Side-chain swaps in a minibinder against a bacterial hexapeptide repeat protein

The starting design is a helical minibinder of 77 residues, and it has no reliably modelled position on its target, a bacterial transferase hexapeptide repeat protein. All structures and binding outcomes described here are computed predictions, not measurements.

Target sequence: MRRNKGSYIAIRTKLLLKSIDAIKIGKGSCISEFSTIIINDDRNNSFRGSELIIGENTYIGEYNNIRAGGGRIIIGDKCLISQHITITASNHSIRQGIYIADQPWSTVNNYVIIGNDVWIGANTIVLPGVNIGDGAVIGGGSVVTKDIPANAIAVGNPAKVIKYRPN

Starting binder sequence: GYTPEQLRSKLNNMVRFGKRIGGLEDEAEGFPEEIKSEAELKAFEERLRRFAEEHPEDREQIESFLKKLRESFDKLQ

Predicted starting complex, target first:
């Protein structure tokens, strides 16, 4: 168990960080077992600000794949991030005439913003450039390709709003 | 369509992110948590663009972010 100011990362979660400063976890938050956290800069990537910021009292469950390399992932307070979730901050560039592996990572919308009080169901994928508003609920098995409004309940691939949380 | 409250929440999240990518979190007397006026938005945009001039490696991220921020602000009006 790895501790940081009243937060912790489970010992069987793998961390591949460009530096310890690339990850910040607020008080009361945790990352559970068997996740993979990768925050690295690519040799071809001019972006140097790769980071993962997690607010206070947020739970990140098991077997998650959180990749902030080439971008930034911000997760707010009191979130429930379930299991087997992939969050990716950046894309490869895909211009024709150059092998994709030889292109730098894209710096266009190279971030994911997740607000406060968000629940993301298991087996969800969150793509780069997405802003998930405060209080949103994402159903399990979803692929979030576009912004999700506050308090919305969204499901599917691609995720679509089906209703809003009750008052 | 988004309600005004939902658009405000989205914009506030974007302002929080903008402060992070523009190196503004550590500045005393920084920008507010909410941007409520055209004048405030323009000041925020100018500050981030100035940061991008000093940190060219962040320029593309900042410009793409500012475009999305402007679009979100305009929808709230």
């Amino acid at each position: 168990m790895r501790r940081n100011k009243g937060s912790y990362i489970a010992i069987r979660t793998k961390l591949l960080l460009k530096s310890i400063d690339a990850i910040k976890i607020g008080k009361g938050s945790c990352i559970s077992e068997f996740s993979t956290i990768i925050i690295n800069d690519d040799r071809n990537n001019s972006f140097r600000g790769s980071e993962l910021i997690i607010g206070e009292n947020t739970y990140i469950g098991e077997y998650n794949n959180i990749r902030a390399g080439g971008g930034r992932i911000i997760i707010g307070d009191k979130c429930l991030i379930s299991q087997h979730i992939t969050i990716t901050a950046s894309n490869h560039s895909i211009r024709q005439g150059i092998y994709i592996a030889d292109q730098p990572w894209s710096t266009v919308n190279n971030y994911v913003i997740i607000g406060n009080d968000v629940w993301i169901g298991a087996n969800t994928i969150v793509l780069p450039g997405v802003n998930i508003g405060d209080g949103a609920v994402i159903g399990g098995g979803s692929v979030v390709t576009k912004d999700i409004p506050a308090n919305a309940i969204a499901v599917g691939n691609p995720a679509k709003v089906i209703k809003y949380r009750p008052n | 369509g988004y309600t005004p409250e939902q658009l405000r929440s989205k914009l506030n999240n974007m302002v929080r992110f903008g402060k992070r990518i523009g190196g503004l979190e550590d500045e005393a007397e920084g920008f507010p948590e909410e941007i409520k006026s055209e004048a405030e938005l323009k000041a925020f945009e100018e500050r981030l663009r100035r940061f991008a001039e000093e940190h060219p490696e962040d320029r593309e991220q900042i410009e793409s972010f500012l475009k999305k921020l402007r679009e979100s602000f305009d929808k709230l009006q």

Each round makes its swaps in the best design so far, initially the starting design. Round 1 pairs Q6D in the binder's helix 1 with E60R in helix 3, and is predicted to be neutral. One position gains a negative charge and the other turns from negative to positive, but the binder still finds no definite placement.

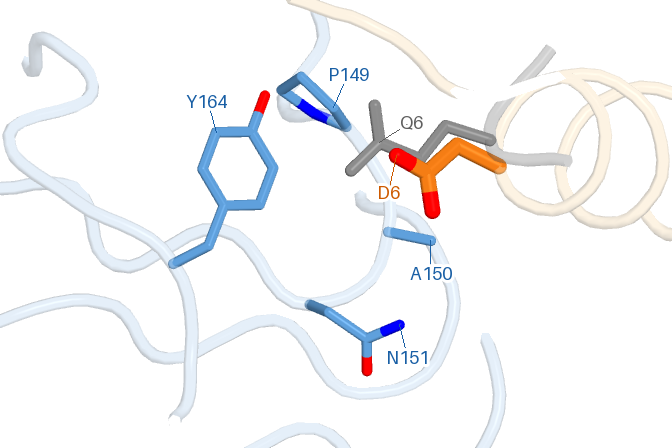
The Q6D swap near target P149, A150, N151 and Y164, with the old side chain gray, the new one orange and target residues blue. Only one of the repeated predictions is pictured each time, with dashes for its possible hydrogen bonds; only those that persist from model to model count as bonds in the text.

In round 2, Q6Y and E57W together are predicted to be deleterious. Large aromatic side chains replace polar ones on helices 1 and 3. Without a trustworthy pose for either design, contacts cannot explain the decline.

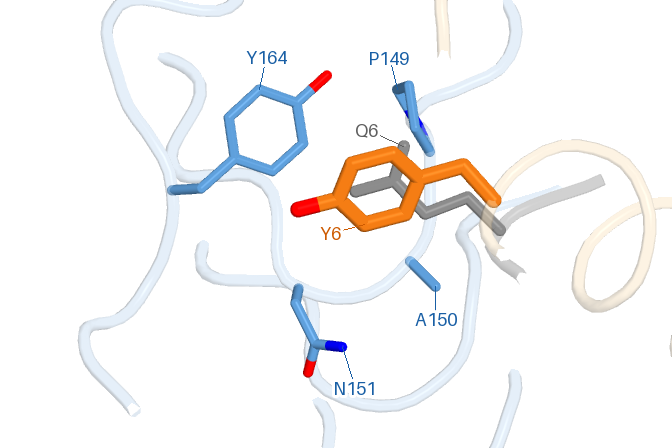
Q6Y with target P149, A150, N151 and Y164.

Round 3 combines Y2N, in the loop before helix 1, with Q6S, and the prediction is neutral. Both side chains become smaller while keeping a polar group, and the binder's position remains uncertain.

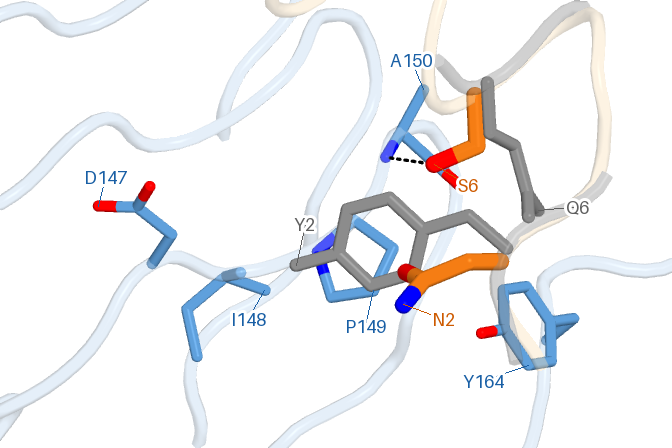
Y2N and Q6S with target D147, I148, P149, A150 and Y164.

F17H, the swap in round 4, is predicted to be deleterious. Histidine puts a more polar ring on helix 1. The position may prefer a nonpolar side chain, although there is no dependable interface to check this against. The starting design remains the best design so far.

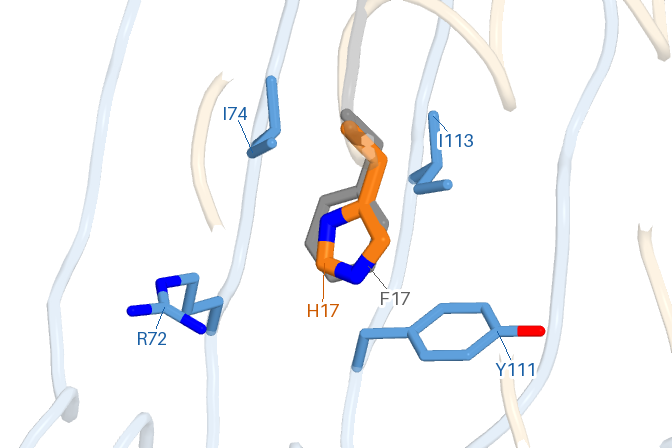
F17H with target R72, I74, Y111 and I113.

Round 5 introduces Y2W and Q61E, which are predicted to be strongly beneficial. The binder now takes up a defined position. Its W2 lies against target D147, I148 and P149, while its E61, on helix 3, rests on target F47 and forms a salt bridge with target R72.

Tryptophan offers a broad surface to a proline-containing loop, and glutamate complements the positive charge of arginine. These separate footholds plausibly fix the binder's orientation, but neither swap can be credited alone. Both are carried forward.

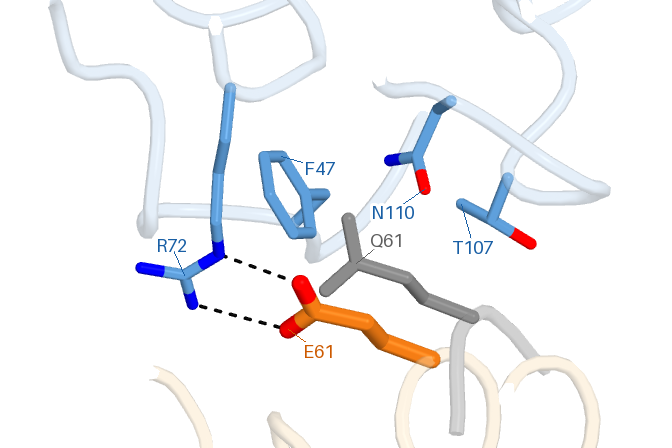
Q61E with target F47, R72, T107 and N110.

Round 6 makes M14Y in helix 1, a swap predicted to be beneficial. Methionine only grazes target N131, whereas tyrosine lies against Y111, I113 and N131 on the target's strands. Nearby, binder K10 gains contact with target D147 and binder N13 gains a hydrogen bond to target N131, although binder R20 leaves target I53. A rigid ring with a polar tip probably covers this mixed surface better than a flexible chain does. Y14 joins the best design so far.

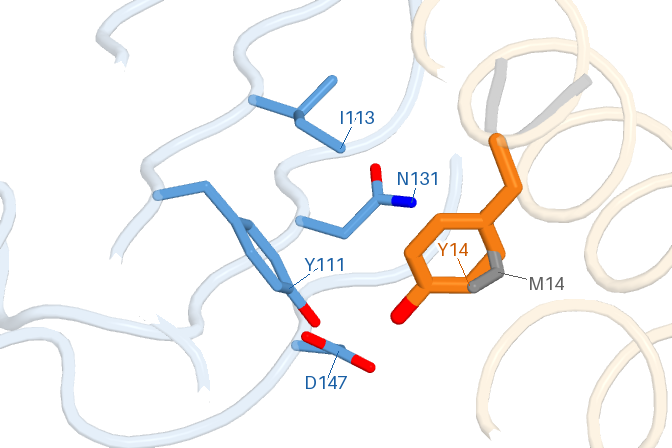
M14Y with target Y111, I113, N131 and D147.

For E60H in round 7, the predicted effect is neutral. The glutamate on helix 3 hardly reaches target T107, while histidine rests against it and forms a hydrogen bond. Binder R20 also regains target I53. A new hydrogen bond may gain little when it replaces bonds to water, and E60 stays.

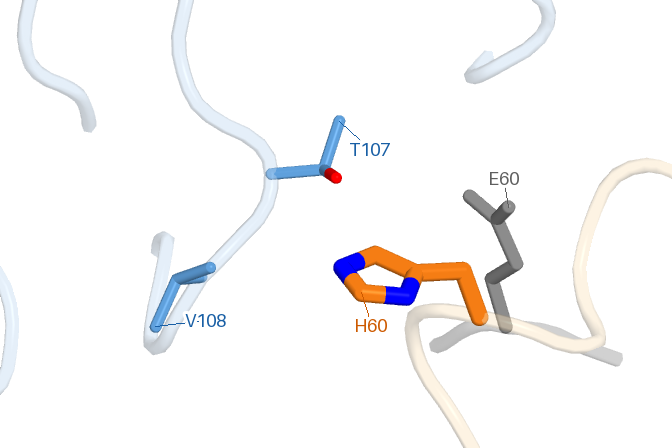
E60H with target T107 and V108.

Round 8 tries Q6W, which is predicted to be strongly deleterious. Binder Q6 sits against target P149 and hydrogen bonds to the backbone of A150. Tryptophan keeps these interactions and adds packing against target A150 and Y164. Elsewhere, binder S9 gains a hydrogen bond to the backbone of target D134, and binder R20 meets target I53.

However, binder K10 loses its packing against target D147, and binder Y14 against target N131. The bulky ring may shift helix 1, though the contacts do not fully explain so large a decline. Q6 is retained.

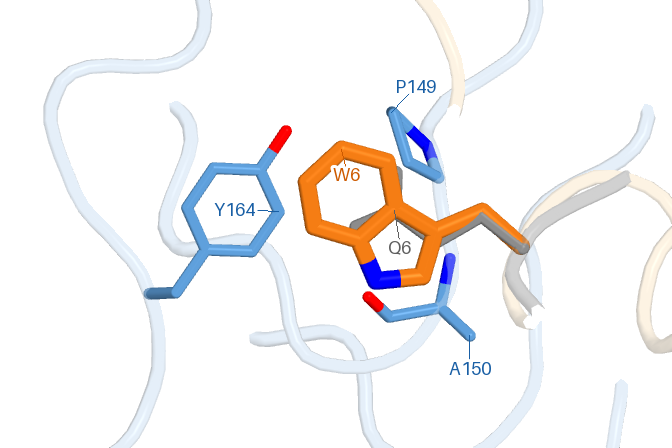
Q6W with target P149, A150 and Y164.

Q6R and S9H come together in round 9, with a strongly deleterious predicted result. Beforehand, binder Q6 bonds to the target backbone and binder S9 skims target G133, D134 and A150. Afterward, the binder cannot be placed with confidence. Larger side chains may crowd this close approach to the target's loops, but the effects of the two swaps cannot be separated.

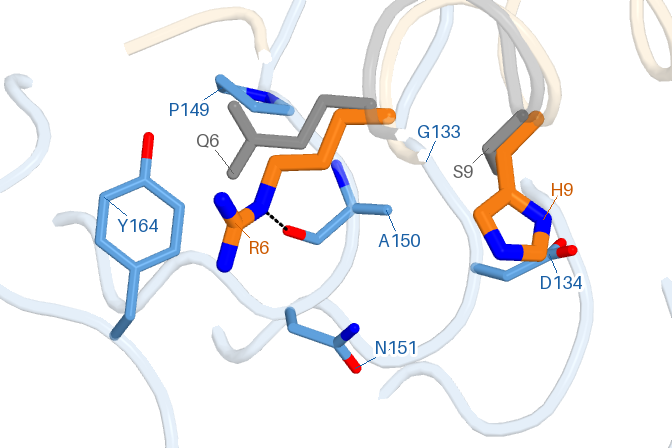
Q6R and S9H with target G133, D134, P149, A150, N151 and Y164.

In round 10, R20K on helix 1 is predicted to be strongly deleterious. The arginine forms a salt bridge with target E51, despite lying near the like charges of target K24 and R72. Lysine loses that bridge and settles against target I53 and I74, while binder R16 gains a salt bridge with target D134. Positive charge alone seems insufficient here: pairing with E51 may need arginine's longer reach and broad guanidinium group.

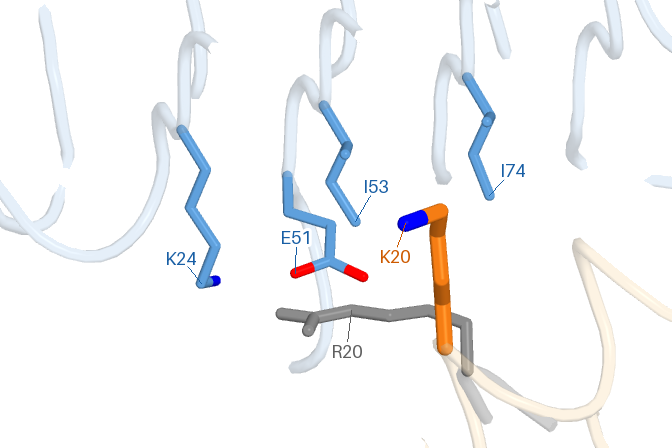
R20K with target K24, E51, I53 and I74.

Round 11 makes Y14F, and the prediction is strongly deleterious. Tyrosine covers target Y111, I113 and N131, but with phenylalanine the binder has no settled pose. The only difference is a hydroxyl group, which suggests that the polar tip matters. No specific hydrogen bond from it is identified, so the mechanism is unclear.

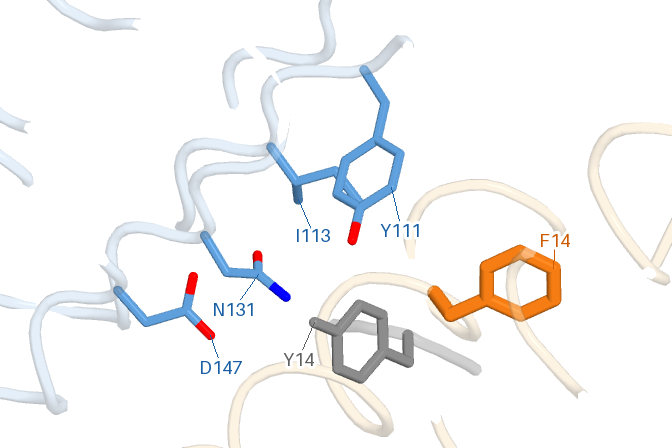
Y14F with target Y111, I113, N131 and D147.

I21Y, in round 12, is predicted to be strongly deleterious. The isoleucine on helix 1 leans on target R72, the same residue that pairs with binder E61. With tyrosine, the placement of the whole binder becomes uncertain, perhaps because the larger ring does not fit beside that arginine.

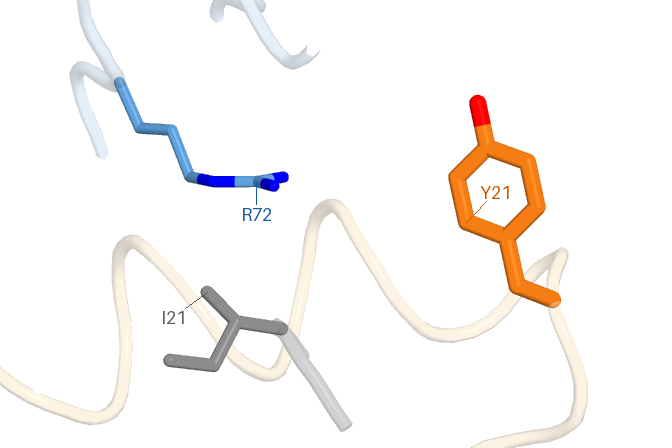
I21Y laid onto the earlier design's pose, with target R72.

Round 13 brings S64I on helix 3 and a neutral prediction. Serine makes glancing contact with target N109, and isoleucine does the same with target T107. Binder Q6 gains a hydrogen bond to target Y164 and binder R20 reaches target I53, while binder Y14 loses its packing against target N131. The added nonpolar surface appears to find little to cover on this polar loop. The round 6 design remains the best design so far.

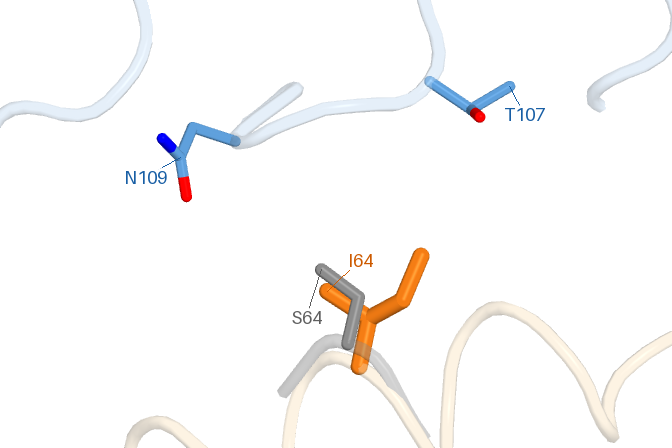
S64I with target T107 and N109.

In round 14, F17L is predicted to be beneficial. Phenylalanine contacts target R72, I74, Y111 and I113, and leucine keeps all but I113. Binder S9 gains a hydrogen bond to the backbone of target D134, binder N13 packs against target N131, and binder R20 is no longer close to the like charge of target R72. Packing is lost between binder K10 and target D147, and between binder Y14 and target I113.

A smaller side chain may let helix 1 settle more comfortably on the strands. The earlier result with histidine suggests that it should also stay nonpolar. L17 is carried forward.

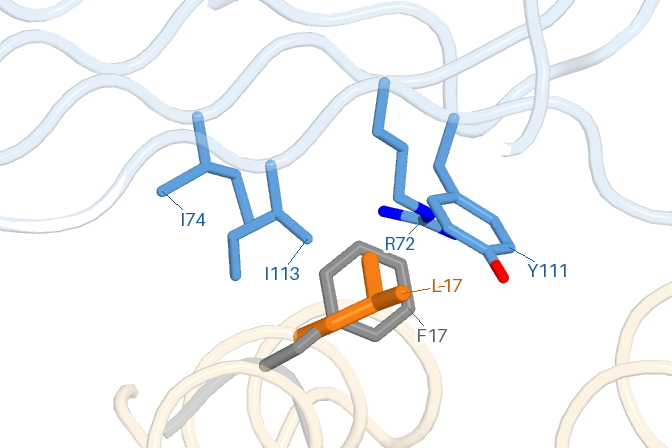
F17L with target R72, I74, Y111 and I113.

Round 15 tests Y14N, with a predicted effect that is strongly deleterious. In the best design so far, the tyrosine rests on target Y111 and N131; with asparagine, no reliable pose emerges. Read alongside Y14F, this suggests that neither a small polar group nor a bare ring can stand in for tyrosine.

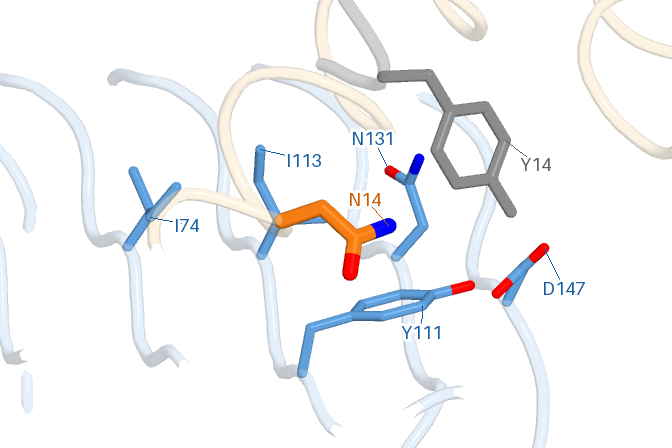
Y14N laid onto the earlier design's pose, with target I74, Y111, I113, N131 and D147.

Y14I and R16L, combined in round 16, are predicted to be deleterious. Isoleucine gives up the tyrosine's packing and only brushes target I113 and N131. Binder R16, also on helix 1, lightly touches target I74, I75, G76, I113 and I114, while leucine just reaches I74.

Binder L17 gains target I113, but binder S9 and N13 lose their hydrogen bonds to the target backbone, and binder R20 no longer packs against target E51. Losing tyrosine is a plausible cause, given the other swaps at position 14, though R16L may contribute.

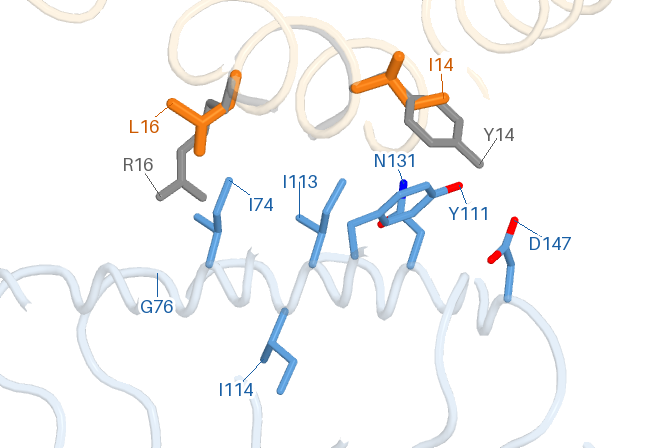
Y14I and R16L with target I74, G76, Y111, I113, I114, N131 and D147.

Round 17 makes N13S on helix 1, which is predicted to be neutral. Asparagine packs against target I113 and N131 and hydrogen bonds to N131 and the backbone of I132. Serine keeps only the bond to N131. Binder S9 also loses its bonds to target D134, and binder Q6 its packing against target A150. In exchange, binder K10 packs against target N131 and D147, and binder Y14 regains target I113. The changes appear to cancel, and N13 stays.

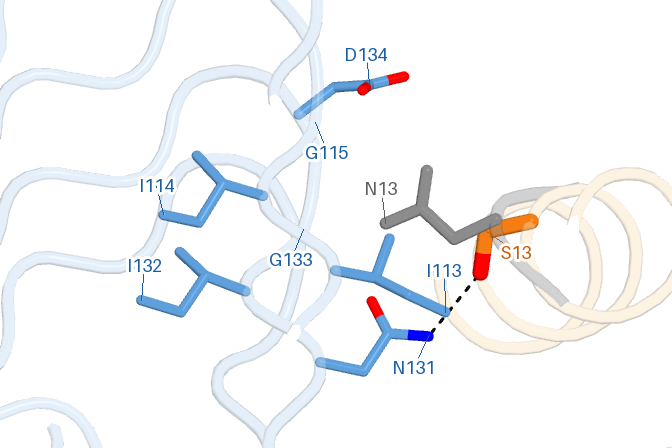
N13S with target I113, I114, G115, N131, I132, G133 and D134.

The best design overall is that of round 14, carrying Y2W, M14Y, F17L and Q61E. It is predicted to be far better than the starting design, and its interface is modelled with confidence.

Final binder sequence: GWTPEQLRSKLNNYVRLGKRIGGLEDEAEGFPEEIKSEAELKAFEERLRRFAEEHPEDREEIESFLKKLRESFDKLQ

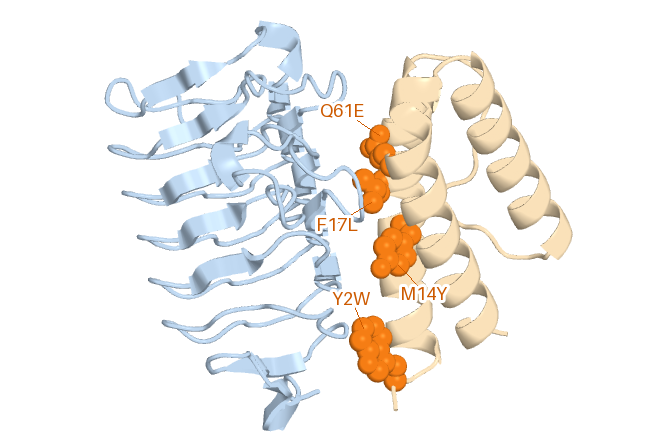
The final complex, with the target pale blue, the binder pale orange and side chains that differ from the start as orange spheres.

Against this target, the predictions favor a helix laid on the strands and supported by contacts with the neighboring loops. On that helix they favor tyrosine at 14 against target Y111 and N131, leucine at 17 against target R72, I74 and Y111, arginine at 20 paired with target E51, and isoleucine at 21 beside target R72. Modestly sized polar residues at binder positions 6, 9 and 13 supply hydrogen bonds, with serine tolerated at 13, and binder K10 pairs with target D147.

Beyond that helix, the predictions favor the combination of tryptophan at 2, on the target loop from D147 to P149, and glutamate at 61, opposite target R72. Binder E57 adds a salt bridge with target R48, while positions 60 and 64 tolerate the swaps tried. The predictions argue against bulky side chains at 6, histidine at 17, lysine at 20, tyrosine at 21, and every tested alternative to tyrosine at 14.